Q: The target is a SnoaL-like domain-containing protein.

Target sequence: MKSNEEIVREAYRLAEGDVLDGPGFRALFTENGTFNDVPNGLTFRGDQIPQALTGFAGVFPDVHRELLDVHALGDVVAVELRIQGTHLGGFPTPAGEIPPTGNRIDVPTADLWHLRDGKIERFDCYNAANVLLAQIGAAPDFDSAIAAAAGA

Starting minibinder: MEDLNPTEEQRGYVKMYERVLEVARKVLKNEKDPKKIEKYLERAGEVADRFLKGFARKFPDEKGKKVRERLREAWEEVKKS

Structure prediction before any mutation:
């Protein structure tokens, strides 16, 4: 019987760009389990769960998750990690795609995996989205925002 | 590539590499600025090279060599397009 920590480590292995086993990743979740991209306000369910993996790998084909620390705390596994890759595909935003820059990302991330009966019921990813955006050259334009507020 | 009958493990690496090629083709089709194209191909080439080196370490046998050479040739064809 696999421990909760072993299940979570398998999820990371399946999500590697050079593995990218969407169906295997989905199978680790309960029927109604969720994959939550918390900073971006996105929730993936059912078939959307493996699509989130393949979508991200379309932007960063060499995606790698460097696990820094893993804490198994009963039904919760907390992980500190770095999401790494090269910006080789278009990065989707509500306003369109940011064209590939070729820049490297190295994104501080904390993940919370909530398991029930050996399956993932909720995966909450607290990625540093602001850091990722800055790394691909899309940091907020603070100068324009300050100027607009002053003219209001 | 099917003609080389890669193993299931090799196929995972092949899929990743082919994704890099697919994205590169899209960039070359849609981007007009030669300086941006050059920067992109340099960076994508670095990723491709890292994968071929990793592949060589993992699959040093004759089938691995044949698969690796096919992948290298495919990248060179993309760059020339």

Every structure and outcome here is a prediction, with no binding measurement behind it.

In the first round, what does V47->I do in the binder's second helix?

A: Its predicted effect is negative. Isoleucine lengthens valine by one carbon, but neither version of the binder can be placed reliably on the target, so no contact explains the result.

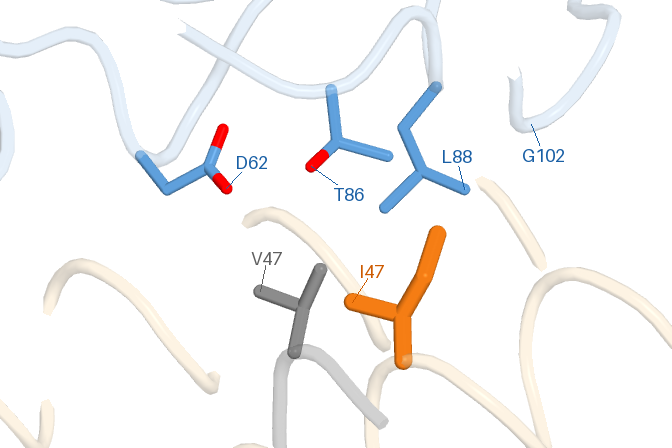
Binder mutation V47->I near target D62, T86, L88 and G102, with the old side chain gray, the new one orange and target residues blue. In every panel, a dashed line is a polar contact in that particular model; a bond that most other predictions lack is treated as absent in the text.

Q: What about Y40->F, in the same helix?

A: That also has a negative predicted effect. The aromatic ring stays and its hydroxyl goes, but with the binding geometry uncertain, the hydroxyl has no identifiable partner.

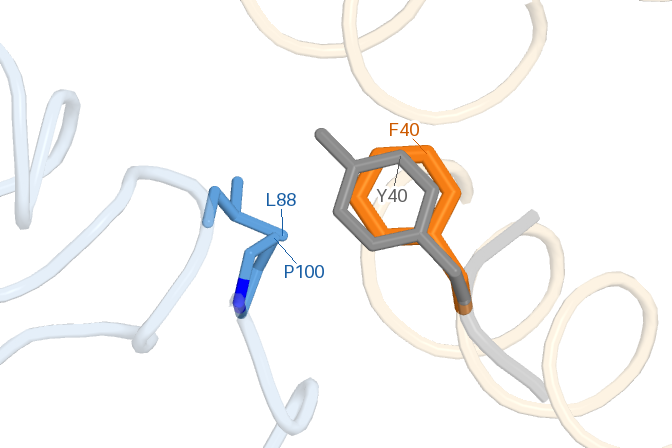
Binder mutation Y40->F beside target L88 and P100.

Q: How does R43->M + A44->G fare?

A: The prediction is negative. The second helix loses a positive charge and gains a flexible glycine, which may loosen it. The docking remains unclear, and the two effects cannot be separated.

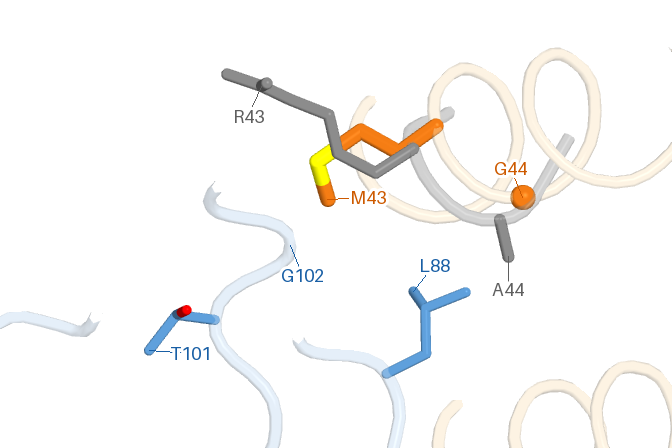
Binder mutations R43->M + A44->G with target L88, T101 and G102.

Q: And V47->Q?

A: It comes out negative. A small hydrophobic side chain becomes a longer, polar one, with no dependable interface to show why that matters.

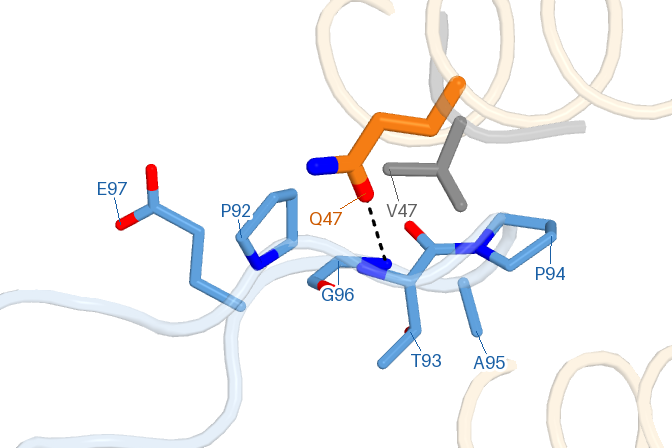
V47->Q near target P92 through E97, with the old binder overlaid on the new pose.

Q: What if that mutation has a partner, as in K39->H + V47->Q?

A: The predicted effect is still negative. Replacing a second-helix lysine with the mostly neutral histidine, alongside the glutamine, leaves the binder's placement unresolved.

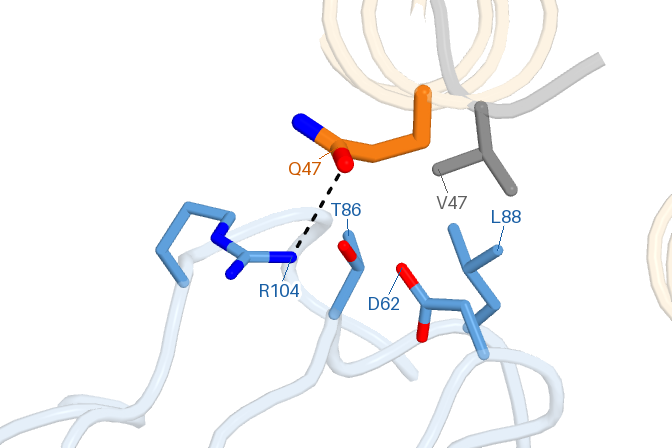
Binder mutation V47->Q with target D62, T86, L88 and R104.

Q: And the combination Y40->W + V47->Q?

A: Negative as well. Tryptophan offers a broader aromatic surface, yet no trustworthy arrangement emerges, so contacts give no explanation.

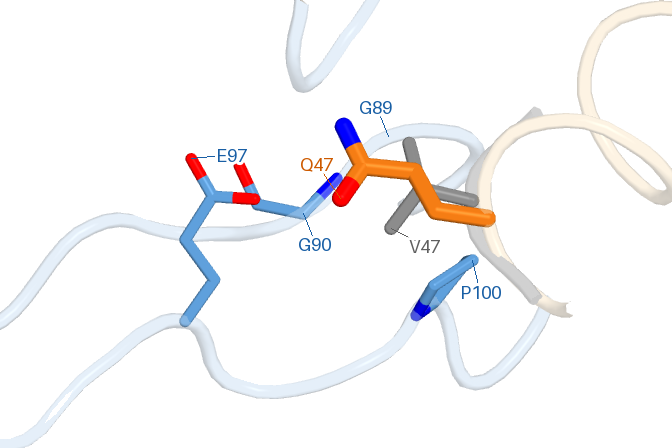
V47->Q near target G89, G90, E97 and P100, with the old binder overlaid on the new pose.

Q: What happens with M16->K + F51->V?

A: Together they have a negative predicted effect. The first helix trades a hydrophobic side chain for a charged one, and the second loses a large ring. The complex is too uncertain to blame either.

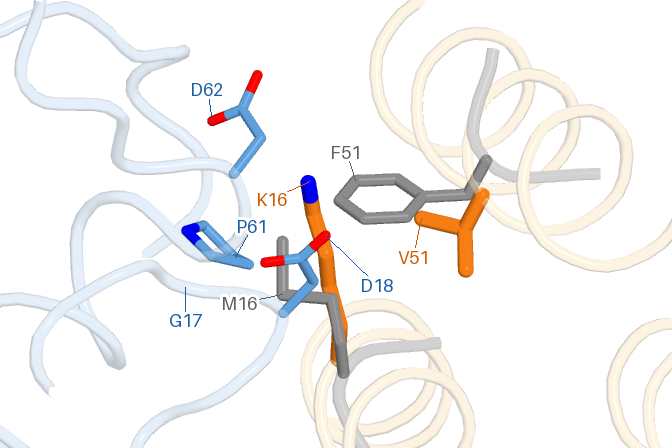
Binder mutations M16->K + F51->V with target G17, D18, P61 and D62.

Q: How does V47->R compare with the working design?

A: Its effect is predicted to be negative. The long, charged arginine brings no well-defined binding mode, and the starting sequence remains the working design.

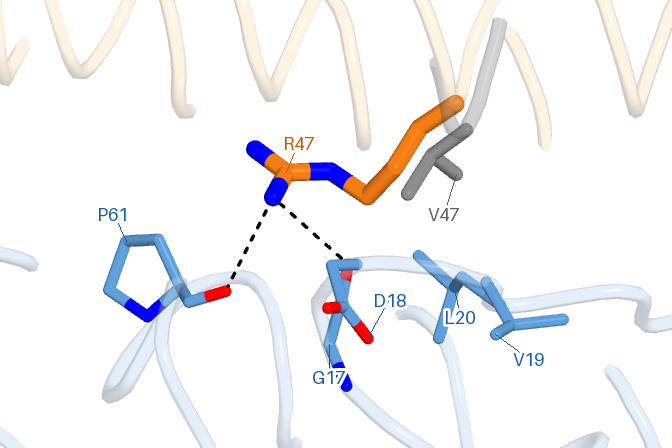
V47->R near target G17 through L20 and P61, with the old binder overlaid on the new pose.

Q: What does V23->L do in the first helix?

A: The predicted effect is strongly positive, and this becomes the working design. Where the valine version has no reliable placement, binder L23 rests against target P61, L88 and G89, all in loops. Leucine reaches farther than valine, which plausibly lets it fill this largely nonpolar patch and seat the helix.

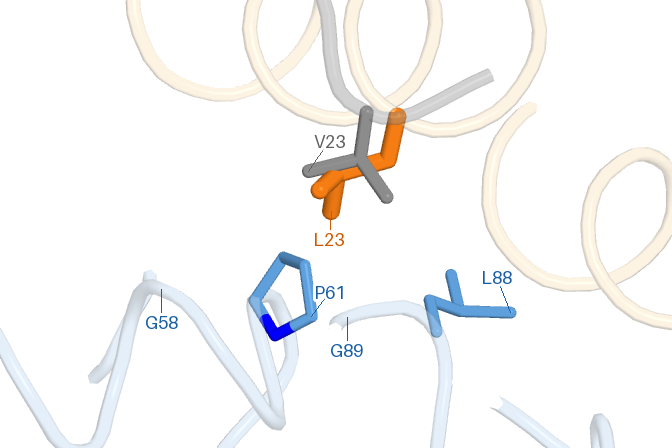
Binder mutation V23->L with target G58, P61, L88 and G89.

Q: From there, what comes of V20->F + R43->H?

A: A strongly negative prediction. In the working design, binder V20 in the first helix touches target P61, while binder R43 lies against target G102 and hydrogen-bonds to its backbone. The variant no longer docks convincingly. Phenylalanine may crowd the proline, or histidine may fall short of the backbone, but neither is tested alone.

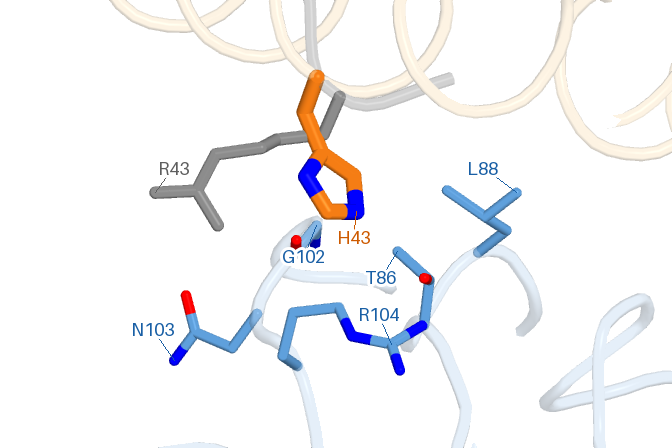
R43->H near target T86, L88 and G102 through R104, with the variant overlaid on the earlier design's pose.

Q: What about R19->M + Y40->K?

A: This round is strongly negative too. Beforehand, binder R19 in the first helix only grazes target L20 and A57, whereas binder Y40 lies against target L88 and P100 and hydrogen-bonds to the L88 backbone. Afterward, the placement is uncertain. Lysine is probably a poor substitute for a flat ring tipped with a hydroxyl, though the methionine may contribute.

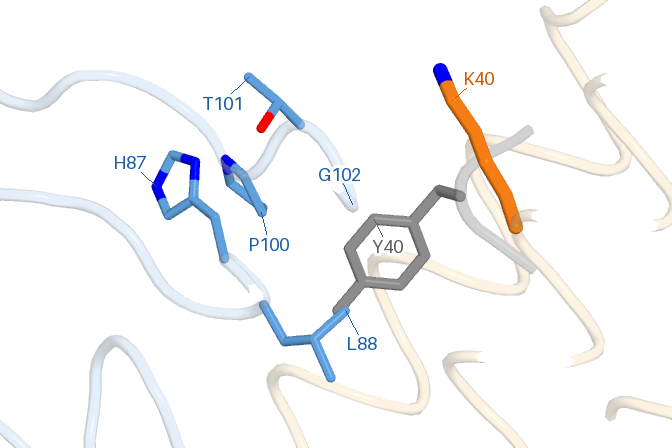
Binder mutation Y40->K with target H87, L88 and P100 through G102.

Q: How does R50->K + G54->K turn out, farther along the second helix?

A: Its predicted effect is positive, and both mutations join the working design. Binder R50 forms a salt bridge with target D62 but also sits near the like-charged target R104; K50 has no steady contact at this stage. Binder G54 has no lasting partner, whereas K54 forms a salt bridge with target D18. Binder Y13 and M16 also gain contacts with target D18 and P61, respectively. The relocated charge pairing may help, as may a firmer helix without glycine, but the credit belongs to the pair.

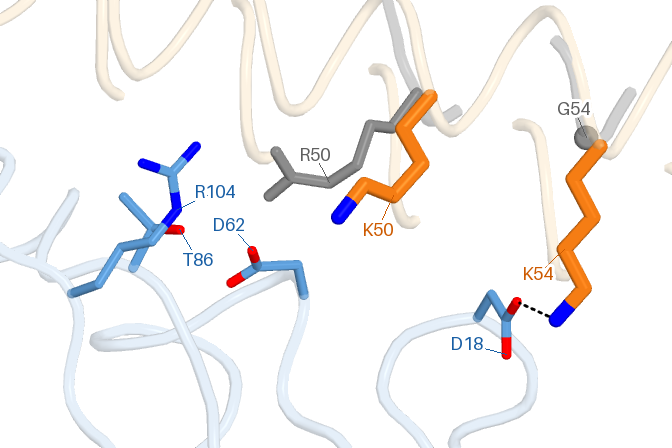
Binder mutations R50->K + G54->K with target D18, D62, T86 and R104.

Q: And F51->V on its own?

A: The prediction is positive, so V51 is kept. Neither side chain steadily touches the target, but binder R19 gains a hydrogen bond to the backbone of target P61. A smaller residue may let the helices settle differently. Its earlier negative showing involves both M16->K and a different background, either of which could account for the contrast.

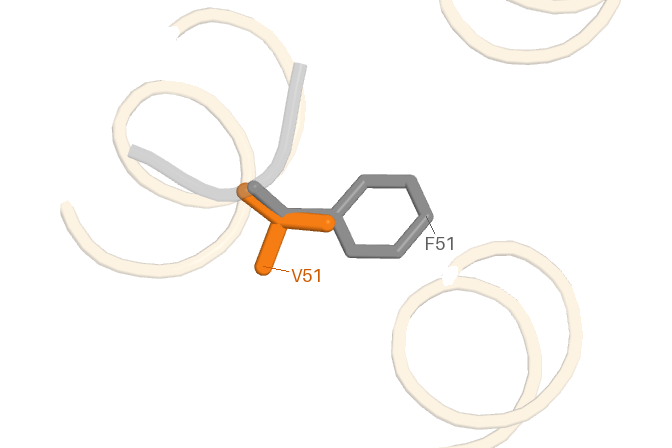
Binder mutation F51->V, with no target residue close enough to be drawn.

Q: What does V47->I do in the present working design?

A: The predicted effect is negative again, and valine stays. Both side chains contact target D62, T86 and L88. With isoleucine, however, binder A44 loses touch with target L88, while binder R19 picks up target A57. The extra bulk may nudge the second helix away from a snug fit.

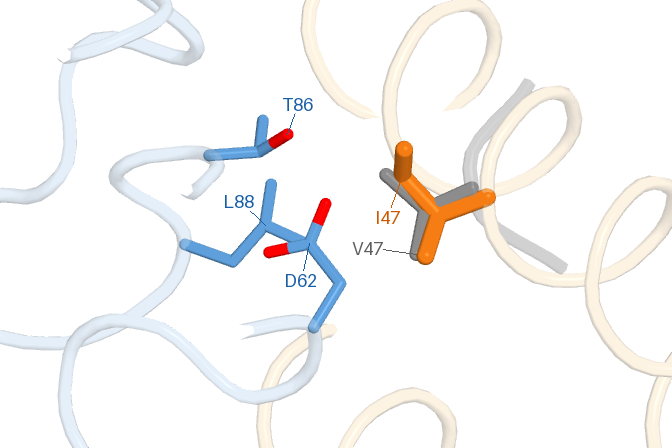
Binder mutation V47->I with target D62, T86 and L88.

Q: What is the outcome of G12->W + R43->H?

A: It is strongly negative, and the modelled interface becomes unreliable. Binder G12, in the first helix, just brushes target G17, D18 and V19, so tryptophan may lack room beside that loop. Histidine again replaces the arginine that hydrogen-bonds to target G102. Both rounds containing R43->H fare badly, but each also adds a bulky residue elsewhere, leaving the cause open.

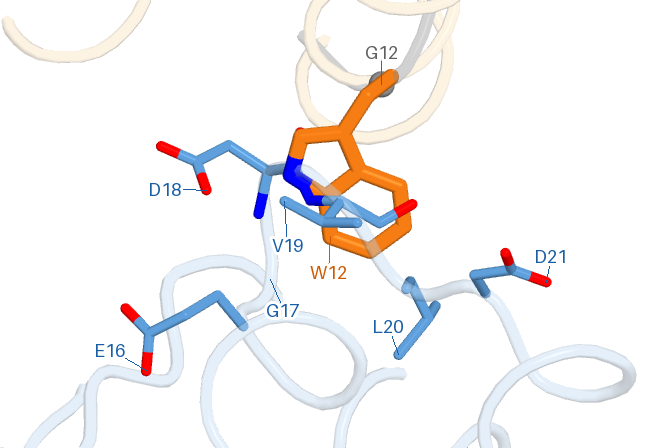
G12->W near target E16 through D21, with the variant overlaid on the earlier design's pose.

Q: And M16->L + V67->I?

A: This pair has a positive predicted effect and is carried forward. Binder M16 contacts target G17, D18, P61 and D62, and L16 keeps all but D62. Binder position 67, in the third helix, makes no steady target contact with either residue. The less flexible leucine may fit the loops more neatly, or isoleucine may improve the binder's own packing; the contacts do not decide.

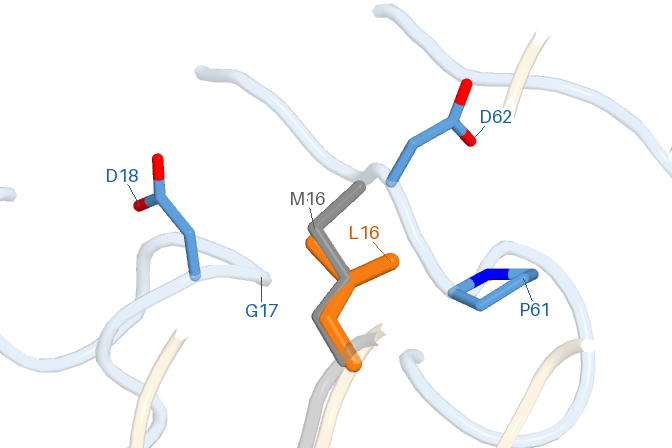
Binder mutation M16->L with target G17, D18, P61 and D62.

Q: How does L16->Y + V47->Y fare?

A: The predicted effect is large and negative. Binder L16 sits against target G17, D18 and P61, and binder V47 against target D62, T86 and L88. With both tyrosines, the binder has no clear seat. The rings probably demand more room than these close contacts allow, although their shares are unknown.

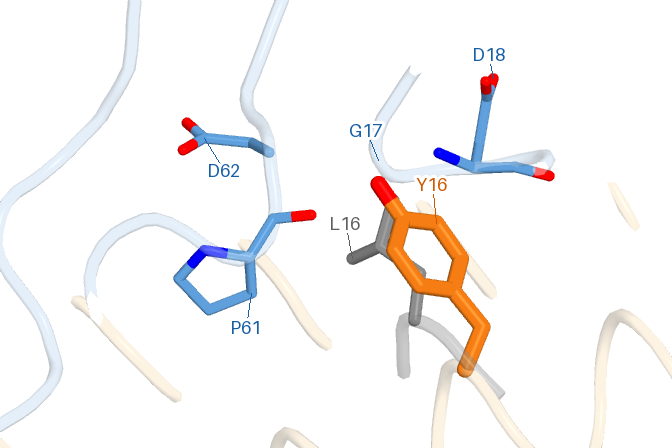
Binder mutation L16->Y with target G17, D18, P61 and D62.

Q: What about R19->F?

A: The prediction is strongly negative, so arginine stays. Binder R19 by now hydrogen-bonds to the backbones of target G17 and P61. F19 rests against target G58 and P61 but cannot donate those bonds, and binder L16 also loses its contact with target G17. This suggests that nonpolar contact here cannot replace a donor reaching both loops.

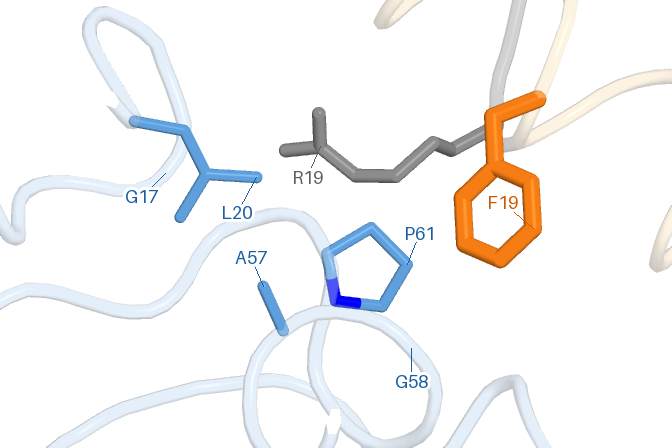
Binder mutation R19->F with target G17, L20, A57, G58 and P61.

Q: Which design is best overall?

A: It is the one carrying M16->L + V23->L + R50->K + F51->V + G54->K + V67->I. Relative to the start, the combined predicted effect is strongly positive, and the interface is modelled with confidence.

Its sequence: MEDLNPTEEQRGYVKLYERVLELARKVLKNEKDPKKIEKYLERAGEVADKVLKKFARKFPDEKGKKIRERLREAWEEVKKS

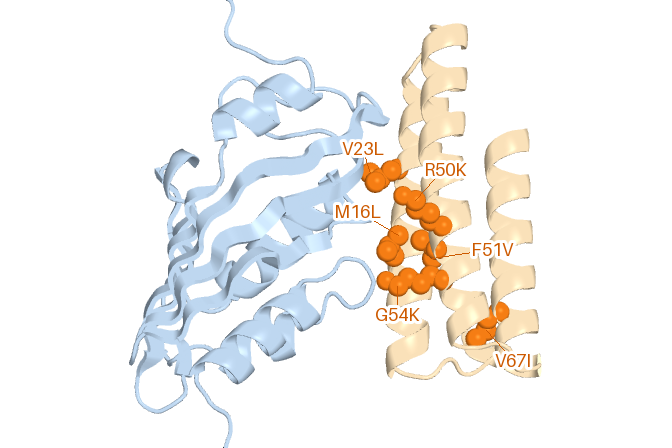
The whole final complex, with the target pale blue, the binder pale orange and side chains that differ from the start as orange spheres.

Q: So what does this target want from a binder?

A: The predictions favor two helices presenting modestly sized hydrophobic side chains to the loops around target P61 and L88. Binder L16, V20 and L23 cover that proline, while V20, L23, A44 and V47 meet that leucine. Size appears to matter closely: leucine does far better than valine at binder position 23, yet valine beats isoleucine at 47.

Around this patch, the favored design reaches the target's backbone with hydrogen-bond donors, from binder R19 to target G17 and P61, and from binder Y40 to target L88. Binder R43 lies against target G102, though its hydrogen bond is absent from the final model. Target D18 receives a salt bridge from binder K54 and a contact from binder Y13. Binder K50 ends up near the like-charged target R104, a possible remaining weakness. Away from the interface, valine is preferred to phenylalanine at binder position 51.

The predictions disfavor phenylalanine at binder position 19, larger or polar residues at 47, and replacing the tyrosine at 40. They also caution against large aromatics at 12, 16 and 20 and against losing the arginine at 43, although that evidence comes only from paired mutations.